# Substitutions in a minibinder against a primosomal protein N domain

The target was a primosomal protein N C-terminal domain-containing protein from Bacillaceae.

Target sequence: MTLITVAHQEAPAAAKTAEKIAAYMRKQLSNEAVVLGPVASPIARLHDRYRYQCMIKYKREPNVTAALKAVIDRYQADAAHGGAAITVDTNPYMMM

Starting binder sequence: MRRRDLFSEEEMREFREMRRRHLRFLERLERGEASPEEEAEFFAEAGAAYAEFLARVRRRWEEE

Structure prediction before any mutation:
Amino acid sequence: MTLITVAHQEAPAAAKTAEKIAAYMRKQLSNEAVVLGPVASPIARLHDRYRYQCMIKYKREPNVTAALKAVIDRYQADAAHGGAAITVDTNPYMMM
Amino acid sequence: MRRRDLFSEEEMREFREMRRRHLRFLERLERGEASPEEEAEFFAEAGAAYAEFLARVRRRWEEE
């Protein structure tokens, strides 16, 4: 199970970025994977930022790591220039 | 593989409702039709509902 959290100062901007990421992941993964969301994260506001989250469940998806890397690479520079910040959690032990 | 193995029908129904409520609220927010108080209440309630859903899904996954 993988969680993707998208944070931005403005809720619509976080939501739009999260929608784009969810759509991308649905296209990259097989129809045996399920992409849920985005919805407000469990901690929906933190340090004046709104947080949205997508959940991806799968048993066997060889493409998941490459797809996640592409998402991180695509948005990493945007965060430095006022864009949304992206966090990926592939370990269910980690906090939401 | 079937989606039932990843999420139960009840889990999917529950999530679709959370998703629908979220989209409706976002439309109101973009139209300027939500007060700051309504916004704070929505995100607090939505976050709590999703946190409980996520905890149940994580527990079920770990038992498999």

All structures and binding effects described here were computed, and none was measured.

## Variant 1: M to R at position 1, L to E at position 54

In the starting binder, M1 made no steady contact, while L54 rested against target M1, L3 and M55. Predicted binding was reduced, so the starting design remained the parent sequence. Binder R1 found no partner, and E54 retained only target M55. A carboxylate probably suited this hydrophobic patch poorly.

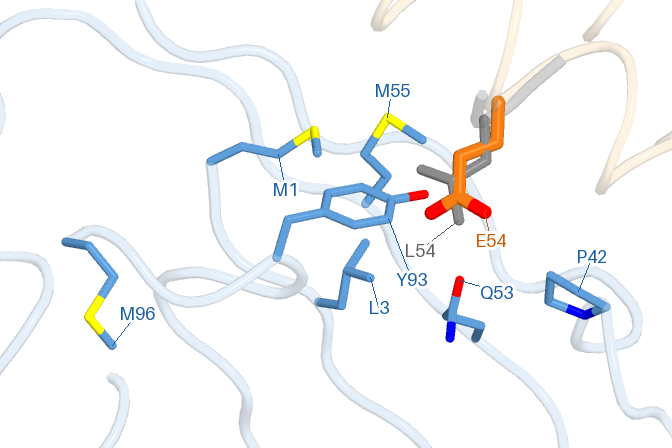
L to E at position 54 near target M1, L3 and M55, with the old side chain gray, the new one orange and target residues blue. Only one of the repeated predictions is pictured each time, with dashes for its possible hydrogen bonds; the text follows the consensus of the predictions, so the two can differ.

## Variant 2: G to N at position 47, E to Q at position 62

Binder G47 grazed target A40, S41 and P42, and E62 had no lasting contact. The variant greatly underperformed in silico and was dropped. It could not be placed reliably on the target, perhaps because the close approach at position 47 left no room for asparagine.

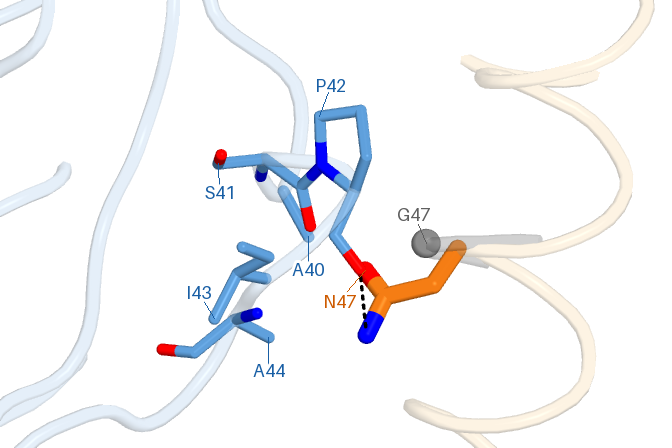
G to N at position 47, beside target A40, S41 and P42.

## Variant 3: R to G at position 3, F to I at position 15

Binder R3 touched target V34, while F15 covered target L36, G37 and V39. Predicted binding was weaker, and the parent sequence stood. G3 made no steady contact, and I15 missed target G37. Branched isoleucine probably covered this glycine less well than a flat ring did.

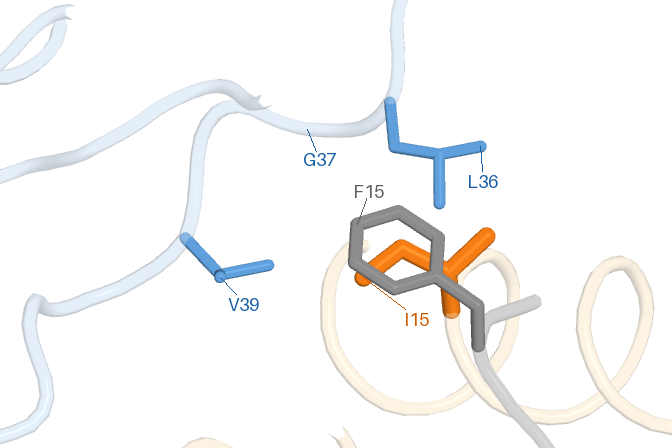
F to I at position 15, with target L36, G37 and V39.

## Variant 4: L to Q at position 6, R to M at position 19

Binder L6 lay against target A33, V34 and K57 to K59. R19 formed a salt bridge with target E19 and a hydrogen bond to the target P38 backbone. The pair was predicted to diminish binding sharply and was discarded. No dependable complex emerged, possibly because nonpolar packing and polar anchoring were removed together.

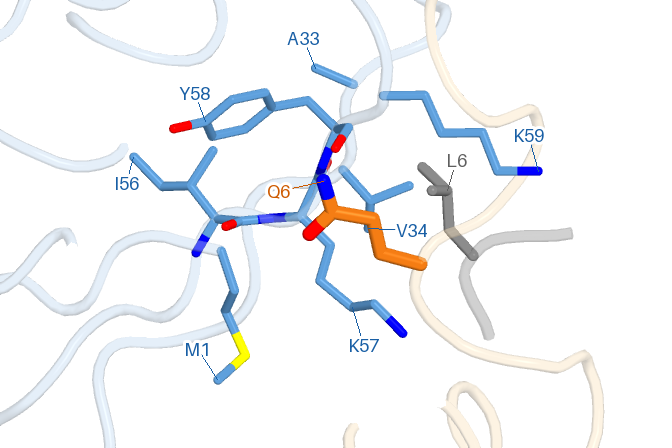
L to Q at position 6, overlaid on the earlier design's pose, near target V34, K57 and Y58.

## Variant 5: F to Y at position 43, Y to F at position 50

Binder F43 sat among target A11, A40, A44, Y50 and Y52. Binder Y50 touched target V39, S41, P42 and M55 and hydrogen-bonded to target Q53. Predicted binding was essentially unchanged, and neither substitution was kept. Y43 gained a hydrogen bond to target Y52, while F50 lost the one to Q53. Both rings retained most of their packing, so the hydroxyls either mattered little or had offsetting effects.

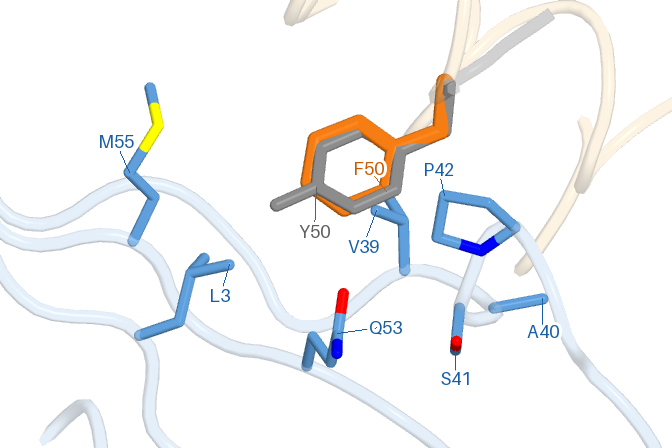
Y to F at position 50, near target V39, P42 and Q53.

## Variant 6: L to Y at position 6, M to L at position 12

Besides its packing, binder L6 made a backbone hydrogen bond to target K57, and M12 touched target L36. Predicted binding improved, and this variant became the parent sequence. Y6 lay along target V34 and K57 to K59, hydrogen-bonding to the K59 backbone, while L12 hardly reached L36. Tyrosine's combination of broad ring and polar tip may have helped, although neither substitution was tested alone.

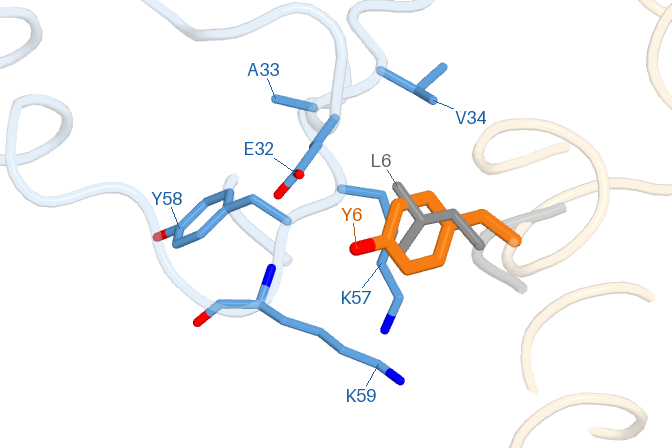
L to Y at position 6, with target V34, K57, Y58 and K59.

## Variant 7: L to W at position 23, F to W at position 43

Binder L23 only brushed target E19, whereas F43 occupied the target's alanine and tyrosine patch. The variant was inferior by the score and was set aside. W23 reached target A15 and E19, but W43 lost target A11 and Y52. The bulky indoles may have unsettled nearby packing, since binder L29 also lost target P12.

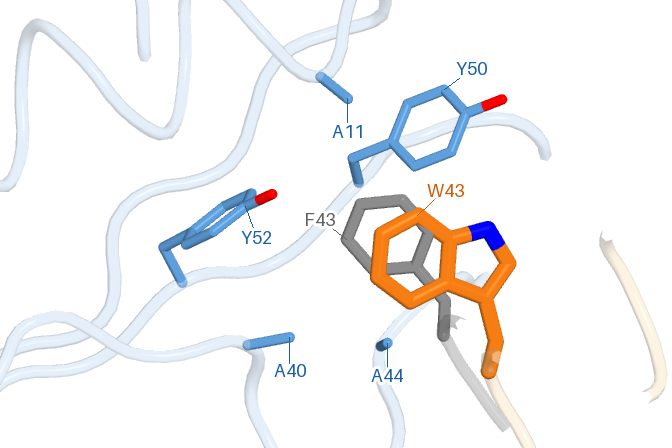
F to W at position 43, among target A11, A40, A44, Y50 and Y52.

## Variant 8: F to Q at position 15, R to Y at position 19

Binder F15 and R19 together covered target L36 to V39, with R19 also pairing with target E19. Predicted binding was far weaker, and the pair was rejected. No trustworthy arrangement was found. Polar glutamine on a nonpolar surface was a plausible cause, but this variant could not separate the substitutions.

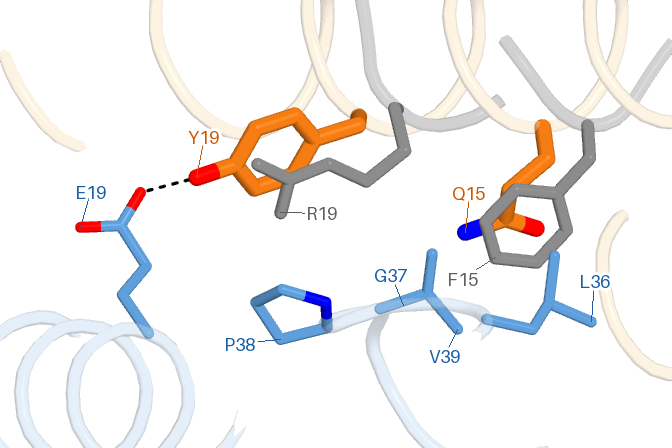
F to Q at position 15 and R to Y at position 19, near target E19 and L36 to V39.

## Variant 9: F to K at position 7, H to I at position 22

Binder F7 contacted target V34, L36 and M55. H22 touched target V39 and A40 and hydrogen-bonded to target Y52. This variant fell far below the parent sequence in silico and was not kept. Its placement was uncertain. Lysine presumably brought charge onto hydrophobic strands, while isoleucine could not replace histidine's polar interaction.

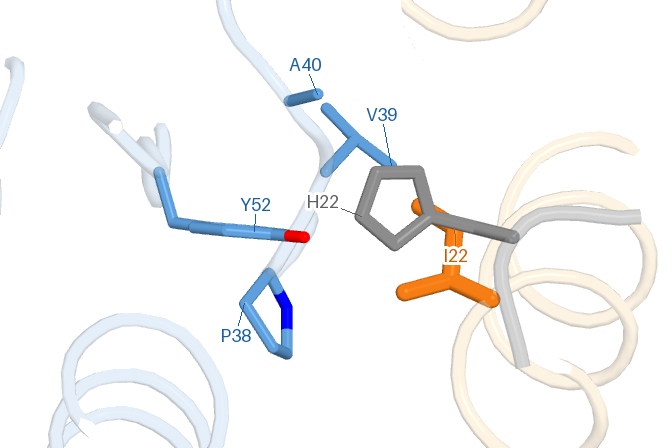
H to I at position 22, beside target V39, A40 and Y52.

## Variant 10: L to F at position 26, E to Y at position 30

Binder L26 met target A15 and Y52, and E30 met target P12. Predicted binding was greatly reduced, so neither substitution advanced. With no reliable model of the complex, crowding of the target helix by two added rings remained only a possible explanation.

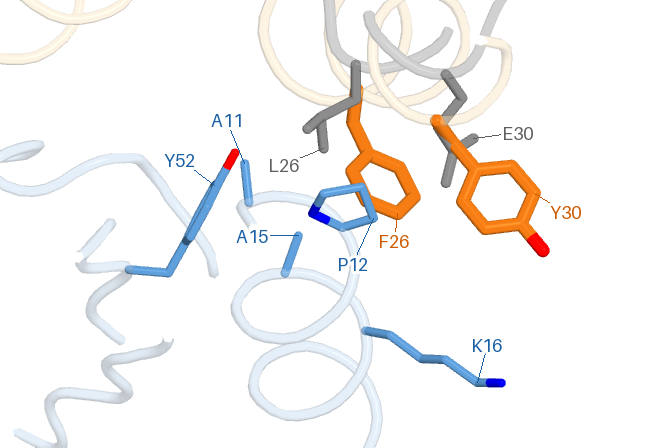
L to F at position 26 and E to Y at position 30, near target P12, A15 and K16.

## Variant 11: R to Y at position 19, F to W at position 53

Binder R19 paired with target E19 and lay along target G37 to V39, while F53 touched target L36. The variant outperformed the parent sequence in silico and replaced it. Y19 hydrogen-bonded to E19 and rested on G37 and P38, and W53 spanned target L36 and M55. Either aromatic could have supplied the gain. The salt bridge appeared dispensable, pointing to Q15 as the likelier problem in variant 8.

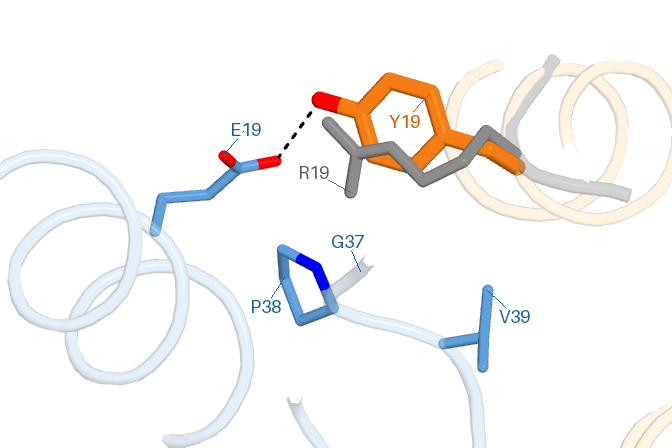
R to Y at position 19, with target E19, G37 and P38.

## Variant 12: R to D at position 2, L to F at position 26

Binder R2 had no stable partner, and L26 now fitted against target A11, P12 and A15. The substitutions were predicted to diminish binding and were dropped. D2 stayed unengaged, F26 exchanged target A11 for K16, and binder E30 lost target P12. As in variant 10, phenylalanine may have been too bulky here.

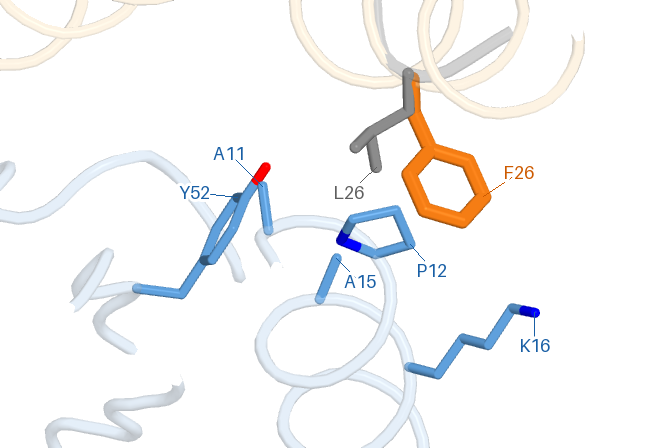
L to F at position 26, facing target A11, P12, A15 and K16.

## Variant 13: F to Q at position 15, Y to F at position 50

Binder F15 covered target L36, G37 and V39, and binder Y50 hydrogen-bonded to target Q53. The variant was far inferior by the score and was discarded. No convincing complex was obtained. Because F50 had been tolerated in variant 5, suspicion again fell on Q15.

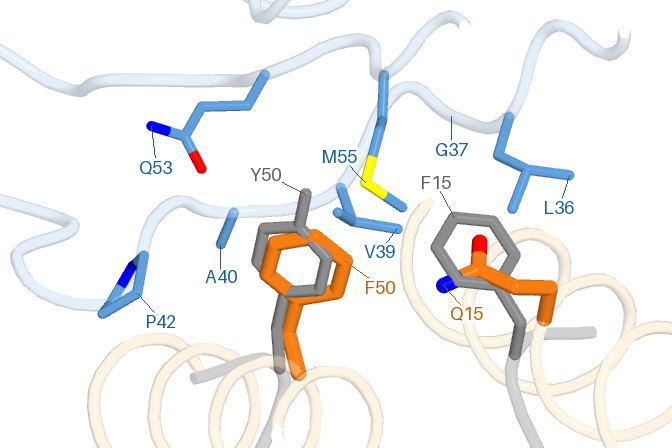
F to Q at position 15 and Y to F at position 50, near target L36, V39 and Q53.

## Variant 14: R to Q at position 4, F to L at position 15

Binder R4 lacked steady contacts, whereas F15 lay across target G37 and its hydrophobic neighbors. Predicted binding was much weaker, leaving the parent sequence in place. The binder's position was unresolved. Together with the isoleucine result, this suggested that position 15 needed the ring's shape as well as hydrophobicity.

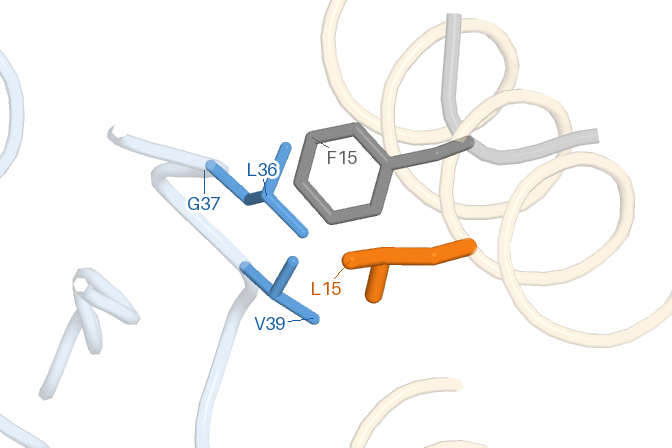
F to L at position 15, over target L36, G37 and V39.

## Variant 15: F to N at position 7, E to D at position 39

Binder F7 nestled among target V34, L36, M55 and K57, and E39 hydrogen-bonded to target Y50. The pair underperformed severely in silico and was rejected. It gave no reliable binding geometry. A polar residue at position 7 was again a likely cause, though the shorter aspartate might also have missed its partner.

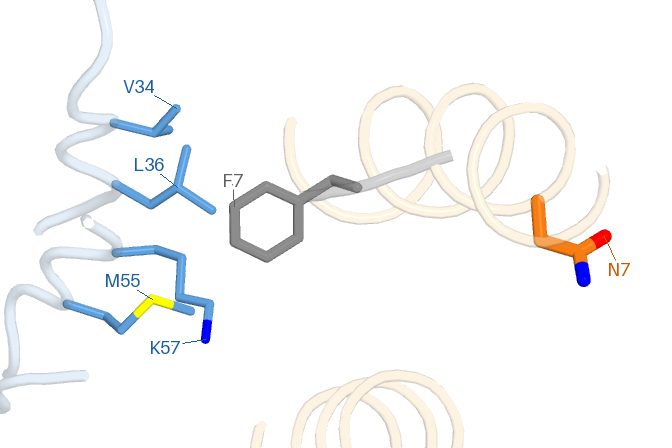
F to N at position 7, overlaid on the earlier design's pose, near target V34, L36 and M55.

## Variant 16: R to S at position 3, R to K at position 58

Binder R3 touched target E32, while R58 touched target M1 and hydrogen-bonded to the target P92 backbone. Predicted binding was about the same, and the parent sequence was retained. S3 contacted target V34, and K58 reproduced both of arginine's interactions, suggesting that either long, basic side chain served.

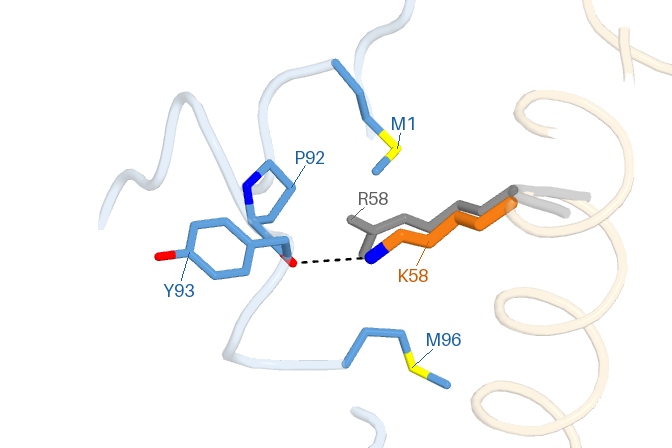
R to K at position 58, beside target M1 and P92.

## Variant 17: R to E at position 4, H to Y at position 22

Binder R4 had no persistent contact, and H22 leaned on target Y52. Predicted binding dropped steeply, and the variant was set aside. No well-defined complex resulted. Tyrosine may have been too large at position 22, although an effect of the charge reversal could not be excluded.

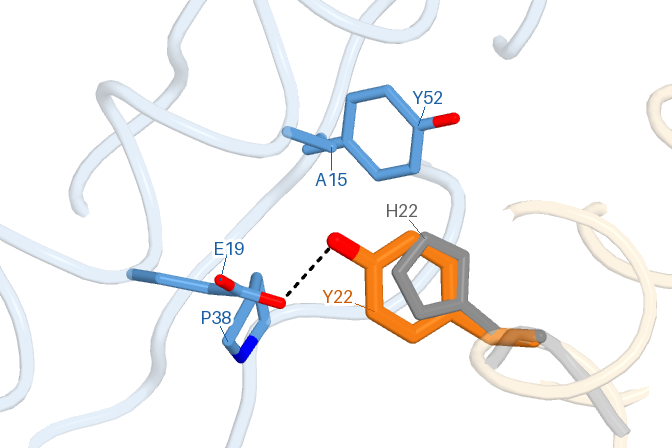
H to Y at position 22, near target A15, P38 and Y52.

## Variant 18: H to N at position 22, E to Q at position 39

Binder H22 contacted target Y52, and E39 hydrogen-bonded to target Y50. The pair was predicted to boost binding and was adopted. N22 touched target V39 and hydrogen-bonded to the target A40 backbone, while Q39 preserved the bond to Y50. A compact amide probably suited the exposed backbone, though removing the charge at position 39 may also have contributed.

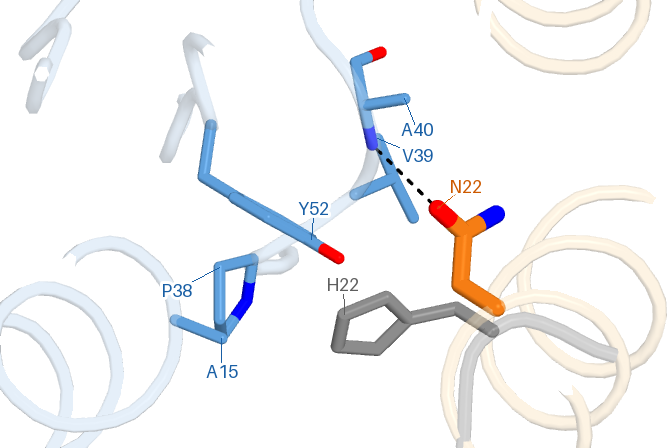
H to N at position 22, with target V39, A40 and Y52.

## The final design and what the predictions favor

Variant 18 was the best overall, with far stronger predicted binding than the starting binder. It carried Y6, L12, Y19, N22, Q39 and W53.

Final binder sequence: MRRRDYFSEEELREFREMYRRNLRFLERLERGEASPEEQAEFFAEAGAAYAEWLARVRRRWEEE

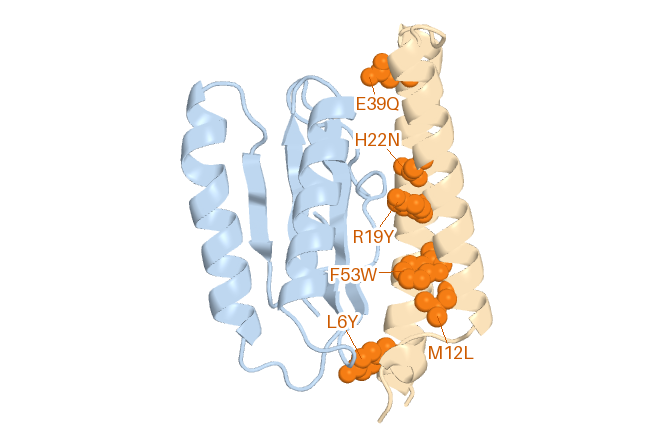
The final complex, with the target pale blue, the binder pale orange and side chains differing from the start as orange spheres.

The predictions favored a binder that covered the target's hydrophobic surface around V34, L36, V39 and M55 with aromatic rings, especially F7 and F15, with W53 alongside. Tyrosines at binder positions 6 and 19 combined packing with hydrogen bonds, and positions 43 and 50 accepted an exchange of phenylalanine and tyrosine. Also favored were a small polar residue at 22, leucine at 26 and 54, a hydrogen-bonding side chain of glutamine's length at 39, glycine at 47, and arginine or lysine at 58.

The predictions argued against polar residues at binder position 7, nonaromatic ones at 15, added bulk at 22, 26, 43 or 47, and negative charge at 54. Because substitutions were always made in pairs, each of these preferences remained an inference.